# Antibody variants against succinate dehydrogenase assembly factor 2

The target is succinate dehydrogenase assembly factor 2 from Alphaproteobacteria, possibly a single domain of it.

Target sequence: MAEDLSRVQRLKYRAWRRGMRECDLVLGAFADVRLVGMSDAELDAFEALMEAPDDQLWTWILGTVEPDPEFAGPMLDQVIAFGREDLS

Starting antibody Fv, with VH and VL each numbered sequentially: VH: EVQLVESGGGLVQPGGSLRLSCAASGFTSHLTKTHWVRQAPGKGLEWVASIRRYPVEISYADSVKGRFTISADTSKNTAYLQMNSLRAEDTAVYYCARGNFETPDFGTMAYWGQGTLVTVSS VL: DIQMTQSPSSLSASVGDRVTITCRASQSNDDYLAWYQQKPGKAPKLLIYSASTLQSGVPSRFSGSRSGTDFTLTISSLQPEDFATYYCQQDDDDTFTFGQGTKVEIK

Predicted structure:
């Protein structure tokens, strides 16, 4: 068991407080729902994704600009899918 | 494409109650807000209430706080406006509107229904 | 609580004229502003969001701009179908205040 509740709580806090309303909402809501089930490697990937600048990240989430290869990958793909899905 | 259909309008006496429904069809993101916006005859637009399903956020205009309740039923893709203690000044066409994920704030009213008329008179 | 003061309340103009409508927010912020068009008996239609971004399918003669707390909708060459009432709307995340509206009449 590699879950660190303190780490998960810190990442949730960071995700909600990026400063751009759209990014806060997508990343914060994603973190609330998904982080607790992640492996350490997945948490590393999420933490790395959070280094992306908000204005660029938002263009990737919208799909208007191709993601920077540094941030492209399964974690970004999951965030994009989460923002577009209907949680019933 | 997203389509919104309001229902539940009608004639009601002051002090009465009505429940409006806004049925959505087509793909919508859980992050977008659903709004109720009203327009009294010959008057401008007035925002009434908003809801986001997750994370849950509900807000009301001051003119309706304590009397109106917005809610949503995710299994039916439907939002509701419960209107209690109705007054003559609540007479209006009530529109539902929905945000679009492709707008940056998720709350910009990109989709609108046809409106349903509520008349409050004795 | 942000108040929106929209001006003018009405105007008359000829086809081909440049028309300008202004909304002033009661305080400076980075919140989003949208412009809507409404024709009699119809639901409003989104024209512009984020102060200056044109909604898909809206003619390019419409544009929006911001200077501080002043927001402007411009119709560069008024067409007969532009006879309508226009509203600005501030999105303050938990309140969605509309301006009073501007009725545009064709001379």

All structures and effects described here are computed predictions of the binding interface, not measurements.

1. What does VL D93E do in CDR-L3? It is predicted to leave binding about the same. VL Asp93 only grazes target Arg21, whereas the longer glutamate rests against it and forms a salt bridge. Meanwhile, VH Asp105 loses its backbone hydrogen bond to target Glu22, which may offset the new charge pair. The starting design remains the parent, the best design so far and the basis for the next variant.

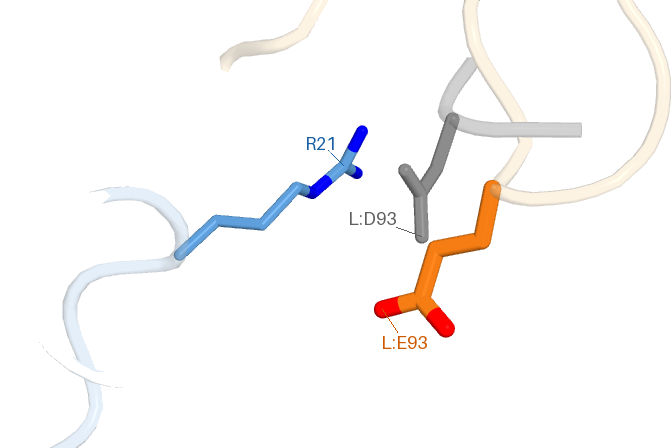
VL D93E beside target Arg21, with the old side chain in gray, the new one in orange and target residues in blue. Throughout, dashed lines are the polar contacts of just the one model drawn; some don't hold up in repeat predictions, and the text doesn't count them.

2. How does CDR-H2 respond to VH R52Y+P55I? The pair is predicted to diminish binding sharply. In the parent, VH Arg52 lies against target Leu25, and VH Pro55 against target Trp16 and Leu25. The variant cannot be placed on the target with confidence, so there are no new contacts to compare. Losing proline's backbone constraint or adding a broad aromatic ring could disturb the loop, but the two effects cannot be separated. The parent stays.

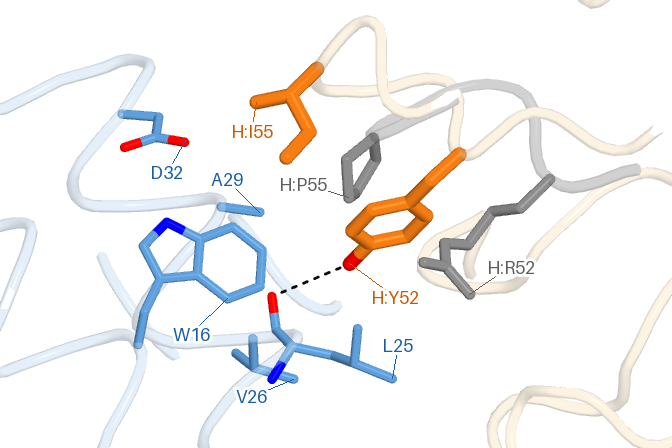
VH R52Y+P55I with target Trp16, Leu25, Val26, Ala29 and Asp32.

3. What follows from VH S29W+H30R in CDR-H1? These swaps are predicted to be tolerated, with no clear gain. VH Ser29 hydrogen-bonds to the backbone of target Gly83, while tryptophan leans on target Arg84 instead. VH His30 contacts target Phe82, Glu85 and Leu87 and hydrogen-bonds to the Glu85 backbone. Arginine keeps the Phe82 and Glu85 packing but bonds to the Phe82 backbone. Elsewhere, VL Asp93 gains a salt bridge with target Arg21, and VH Asp105 loses its bond to target Glu22. The exchanges seem to balance, and neither swap is kept.

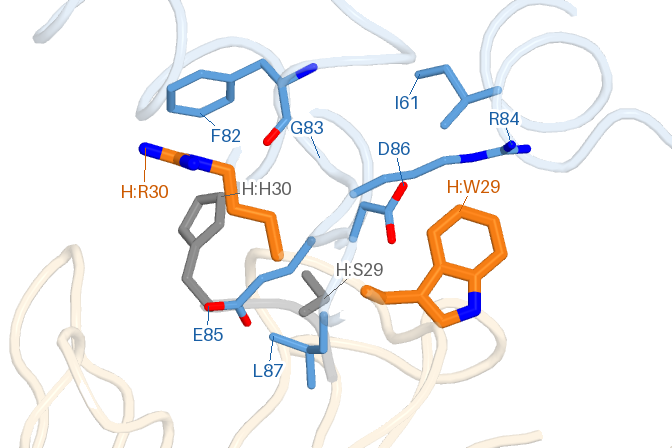
VH S29W+H30R with target Ile61 and the stretch from Phe82 to Leu87.

4. How does VH T103L+F106L in CDR-H3 fare? It is predicted to boost binding. VH Thr103 only brushes target Trp58, and leucine there brushes both Trp58 and Leu62. VH Phe106 packs against target Glu22, Leu25, Val26 and Trp58, of which the smaller leucine retains Glu22 and Trp58. VL Asp93 gains a salt bridge with target Arg21, while VH Asp105 loses its backbone bond to target Glu22 and sits close to that residue's like charge.

These mixed changes do not readily explain the gain. The leucines may suit the greasy surface around target Trp58, though neither can be credited alone. This variant becomes the parent.

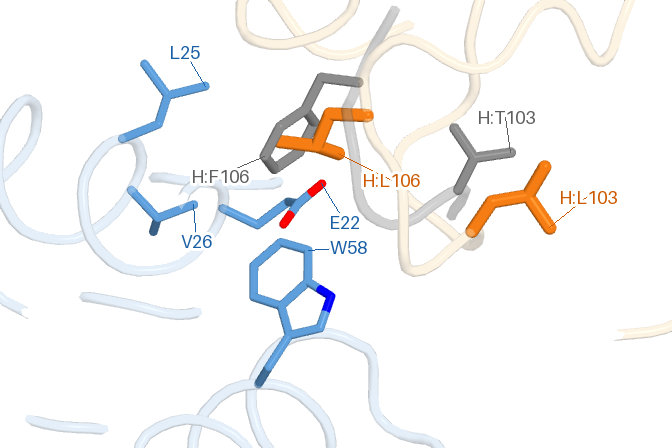
VH T103L+F106L with target Glu22, Leu25, Val26 and Trp58.

5. What happens with VH P55K+VL Y32R? The combination is predicted to be severely damaging. VH Pro55, which in this parent touches target Trp16, Leu25 and Ala29, gives way to a lysine salt-bridged to target Asp32. In CDR-L1, VL Tyr32 packs against target Arg21 and Glu22 and hydrogen-bonds to Glu22. Arginine pairs with Glu22 but also brings its positive charge close to Arg21. VH Tyr54 shifts from target Val33 toward Trp16 and Asp32, and VH Leu31 leaves target Gly83. The new salt bridges apparently cannot make up for lost packing and charge repulsion, so the parent is unchanged.

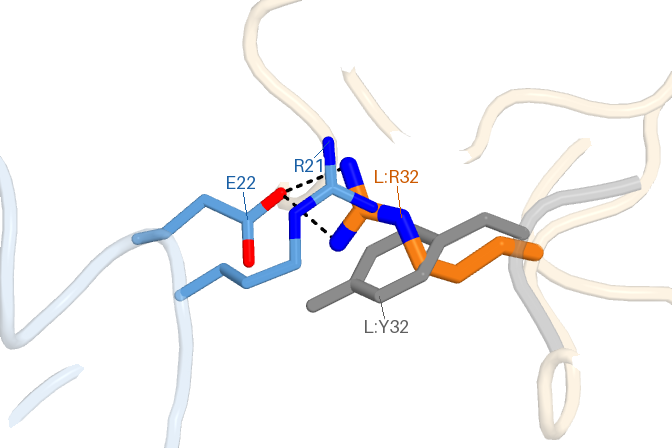
VL Y32R with target Arg21 and Glu22.

6. What is the effect of VL D91Y in CDR-L3? It is predicted to diminish binding. VL Asp91 forms a salt bridge with target Arg21, whereas the uncharged tyrosine finds no lasting contact. VL Asp93 also loses its hold on Arg21. VL Asp92 takes up a salt bridge with that arginine, and VH Pro104 gains packing against target Trp58, but these seem to be inadequate substitutes. Aspartate is retained at VL position 91.

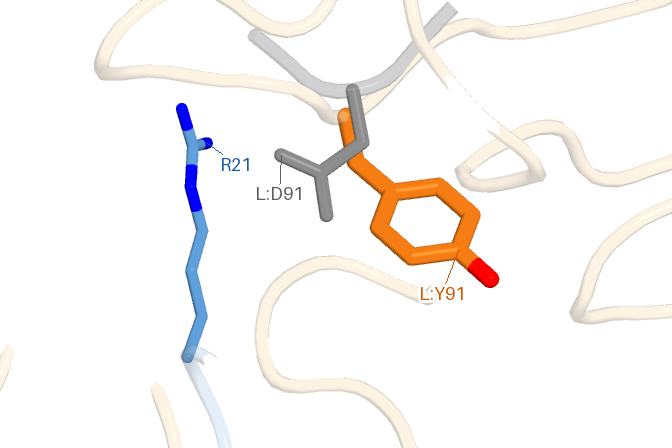
VL D91Y beside target Arg21.

7. What does VH D105V bring to CDR-H3? The swap is predicted to be advantageous. In the parent, VH Asp105 makes a salt bridge with target Arg21 but lies near the negative charge of target Glu22. Valine is neutral and only skims the two. Removing the repulsion probably outweighs giving up the salt bridge, especially as VL aspartates already offer Arg21 partners. A charged side chain has to suit all its neighbors, including those it does not pair with. The valine is carried forward.

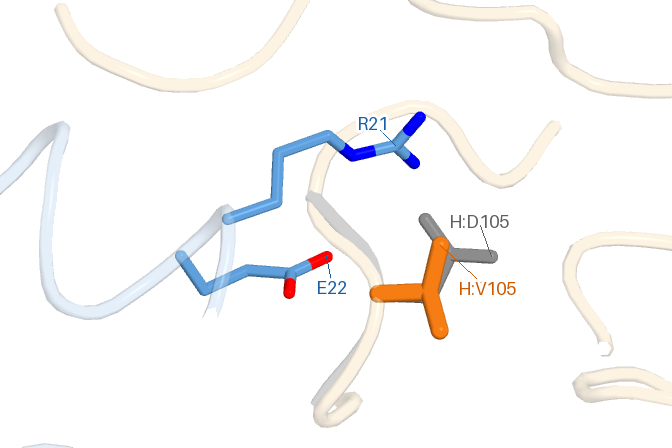
VH D105V with target Arg21 and Glu22.

8. How does VH E102D+VL D94N compare with the parent? It is predicted to boost binding. VH Glu102 in CDR-H3 just reaches target Leu62, and the shorter aspartate makes no persistent contact. VL position 94 in CDR-L3 makes none as either aspartate or asparagine. The contact gained lies elsewhere, in a backbone hydrogen bond from VL Asp91 to target Arg21. The benefit may be indirect, through loop shape or reduced negative charge, and cannot be assigned to either swap. Both enter the new parent.

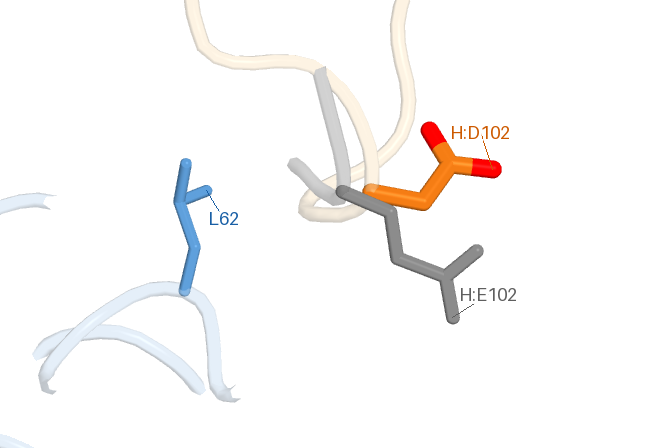
VH E102D near target Leu62.

9. What comes of VH L31T+VL Y32K? The pair is predicted to diminish binding greatly. In CDR-H1, VH Leu31 nestles against target Leu25, Val26 and Gly83, while VL Tyr32 rests on target Arg21 and hydrogen-bonds to Glu22. No reliable bound arrangement emerges for the variant. Threonine offers less hydrophobic surface than leucine, and lysine would put a positive charge near Arg21. Either could be responsible, and neither is adopted.

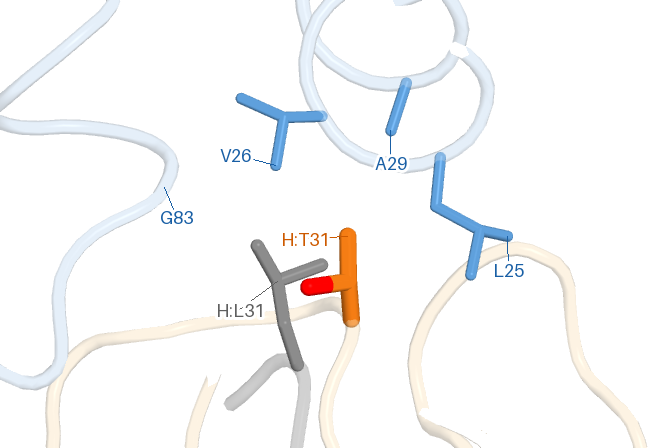
VH L31T with target Leu25, Val26, Ala29 and Gly83.

10. What about VL Y32N on its own? It is predicted to be highly damaging. Tyrosine both packs against target Arg21 and hydrogen-bonds to target Glu22, while the short asparagine merely grazes Arg21. The loss also spreads: VL Asp91 and VH Pro104 give up their backbone bonds to target Arg21 and Trp58, respectively. On target Ala29, VH Tyr54 takes the place of VH Pro55. New contacts from VH Phe27 to target Arg84 and from VH Thr28 to target Asp86 do not appear to compensate. This single swap suggests that tyrosine's ring and reach matter, and the parent keeps it.

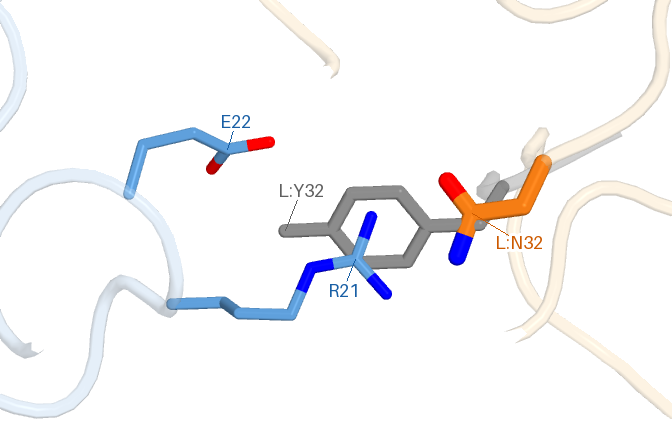
VL Y32N with target Arg21 and Glu22.

11. How does VH H30W affect the design? The swap is predicted to diminish binding. VH His30 packs against target Phe82, Glu85 and Leu87 and hydrogen-bonds to the backbones of Phe82 and Glu85. Tryptophan preserves the packing and the Glu85 bonding and adds contact with target Asp86, but drops the bond to Phe82. Its broad, rigid ring may fit this backbone-lined site less well, despite touching more of it. The parent stays.

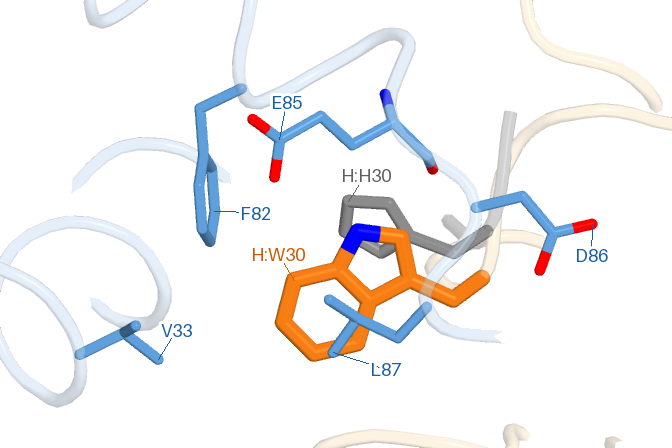
VH H30W with target Val33, Phe82, Glu85, Asp86 and Leu87.

12. What does VH L31Y do in CDR-H1? A steep drop in binding is predicted. Leucine sits against target Leu25, Val26 and Gly83, but with tyrosine the model finds no trustworthy placement for the antibody. A larger ring with a polar tip plausibly cannot fit where the leucine does. Because this swap is made alone, it shows that the position is sensitive in its own right. Leucine is retained.

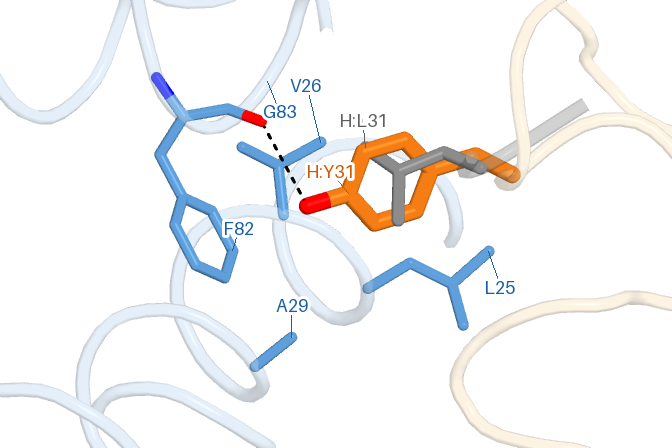
VH L31Y with target Leu25, Val26, Ala29, Phe82 and Gly83.

13. Where does VH L31I+R53I lead? It is predicted to be very damaging. At VH position 31, isoleucine keeps the contact with target Gly83 but loses Leu25 and Val26. In CDR-H2, VH Arg53 forms a salt bridge with target Asp86, whereas isoleucine only brushes target Leu87. VH Pro55 also comes away from target Ala29. Isoleucine branches closer to the backbone than leucine, so shape may matter as much as hydrophobicity at position 31, although the lost salt bridge could share the blame. Both swaps are discarded.

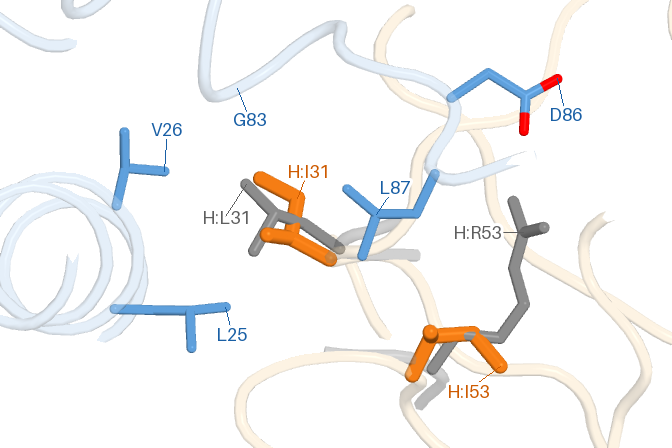
VH L31I+R53I with target Leu25, Val26, Gly83, Asp86 and Leu87.

14. What results from VL D92E in CDR-L3? It is predicted to diminish binding. VL Asp92 has only a glancing contact with target Arg21, and glutamate has no stable contact at all. Neighboring VL Asp93 also stops packing against Arg21. Since the charge is unchanged, the extra length may unsettle the loop around the arginine, though these small contact changes are thin evidence. The parent is kept.

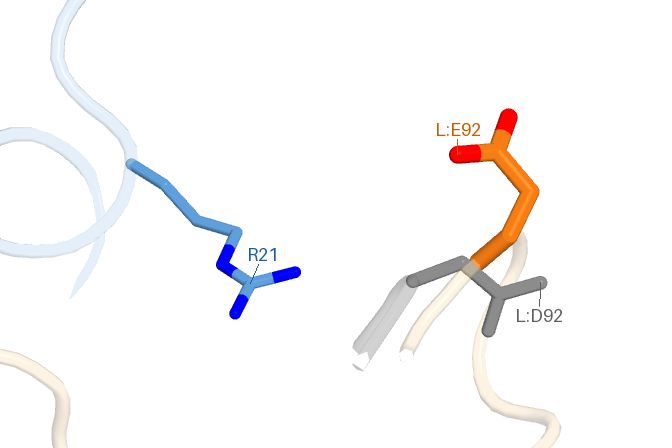
VL D92E near target Arg21.

15. How does the interface take VH H30S+Y54L? The pair is predicted to be tolerated, leaving binding roughly level. At VH position 30, serine gives up histidine's packing and its bond to target Phe82. It keeps the backbone-to-backbone bond with target Glu85 and adds a hydrogen bond to the backbone of target Leu87. At VH position 54 in CDR-H2, leucine covers the same target residues as tyrosine: Val33, Phe82 and Leu87. VH Phe101 and Leu106 gain contact with target Val26 and Leu25, respectively, while VH Pro55 loses target Ala29. Backbone bonding and hydrophobic cover seem sufficiently preserved, but without a clear gain the parent stays.

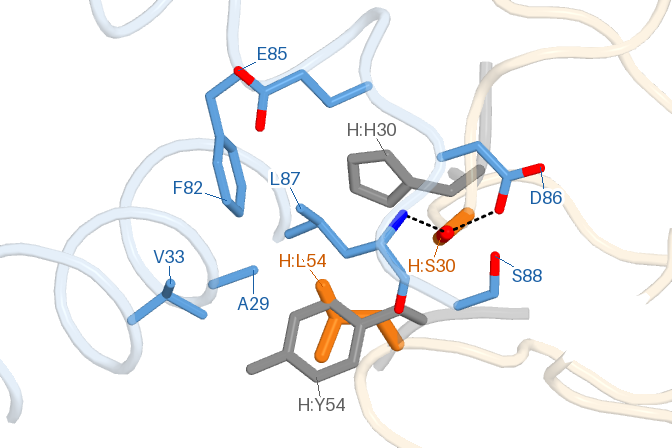
VH H30S+Y54L with target Ala29, Val33, Phe82 and Glu85 through Ser88.

16. What is the outcome of VH Y54N+L103F? These swaps are predicted to be damaging. VH Tyr54 covers target Val33, Phe82 and Leu87, whereas asparagine only skims Val33 and Phe82. VH position 103 stays peripheral, with leucine grazing target Leu62 and phenylalanine grazing Trp58 and Leu62. VH Phe27 gains contact with target Arg84, Glu85 and Asp86, but VH Leu31 leaves target Gly83 and VH Pro55 leaves target Ala29. A small polar residue on a greasy patch is the likelier cause, though the pairing prevents a firm assignment. Neither swap is kept.

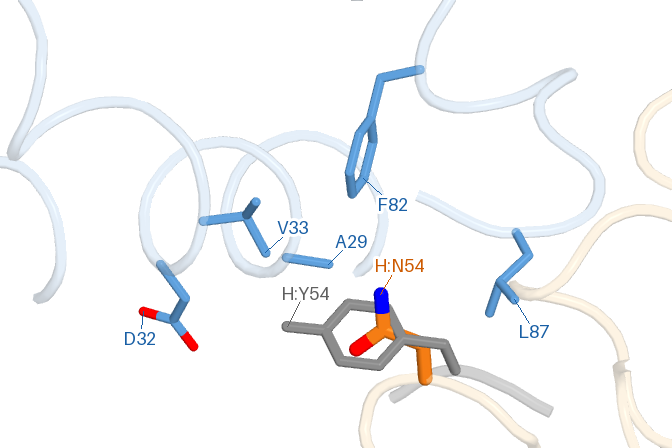
VH Y54N with target Ala29, Asp32, Val33, Phe82 and Leu87.

The best design overall is variant 8, which carries VH E102D+T103L+D105V+F106L and VL D94N. It is predicted to bind far better than the starting design, and its modelled interface is moderately confident.

Final sequences: VH: EVQLVESGGGLVQPGGSLRLSCAASGFTSHLTKTHWVRQAPGKGLEWVASIRRYPVEISYADSVKGRFTISADTSKNTAYLQMNSLRAEDTAVYYCARGNFDLPVLGTMAYWGQGTLVTVSS VL: DIQMTQSPSSLSASVGDRVTITCRASQSNDDYLAWYQQKPGKAPKLLIYSASTLQSGVPSRFSGSRSGTDFTLTISSLQPEDFATYYCQQDDDNTFTFGQGTKVEIK

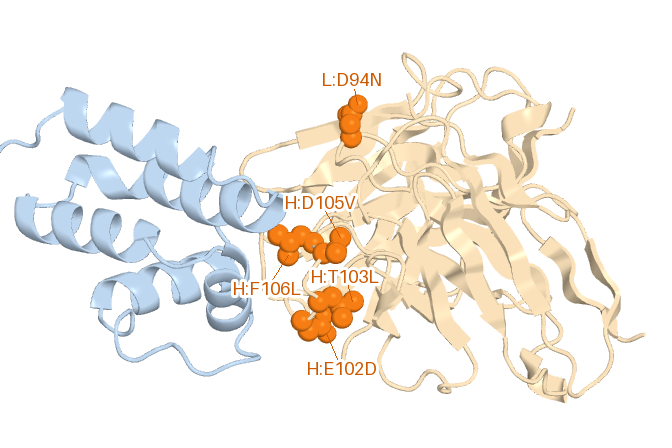
The whole final complex, with the target in pale blue, the antibody in pale orange and the side chains that differ from the start as orange spheres.

What does this target want from a binder? At target Arg21 and Glu22, the predictions favor a tyrosine at VL position 32 that engages both, with VL Asp91 pairing with the arginine and aspartate preferred to glutamate at VL position 92. Nearby VH position 105 does better with neutral valine than with aspartate.

On the hydrophobic surface, the predictions favor leucine at VH position 31 against target Leu25 and Val26, and tyrosine or possibly leucine at VH position 54 against target Val33, Phe82 and Leu87. VH Pro55 is best left in place, although it is only ever changed alongside another residue. Around target Trp58, the favored design combines VH Leu103 and Leu106 with VH Phe101, which packs there but is never varied.

Toward the target's C-terminus, VH position 30 appears to want a residue that hydrogen-bonds to the exposed backbone. Histidine serves, and serine and arginine are tolerated in paired swaps. VH Arg53 supplies a salt bridge to target Asp86.

The predictions argue against tryptophan at VH position 30, against changing the size or branching of VH Leu31, and against replacing VL Tyr32 with a short or positively charged residue. More broadly, they disfavor salt bridges that cost hydrophobic packing or bring like charges together.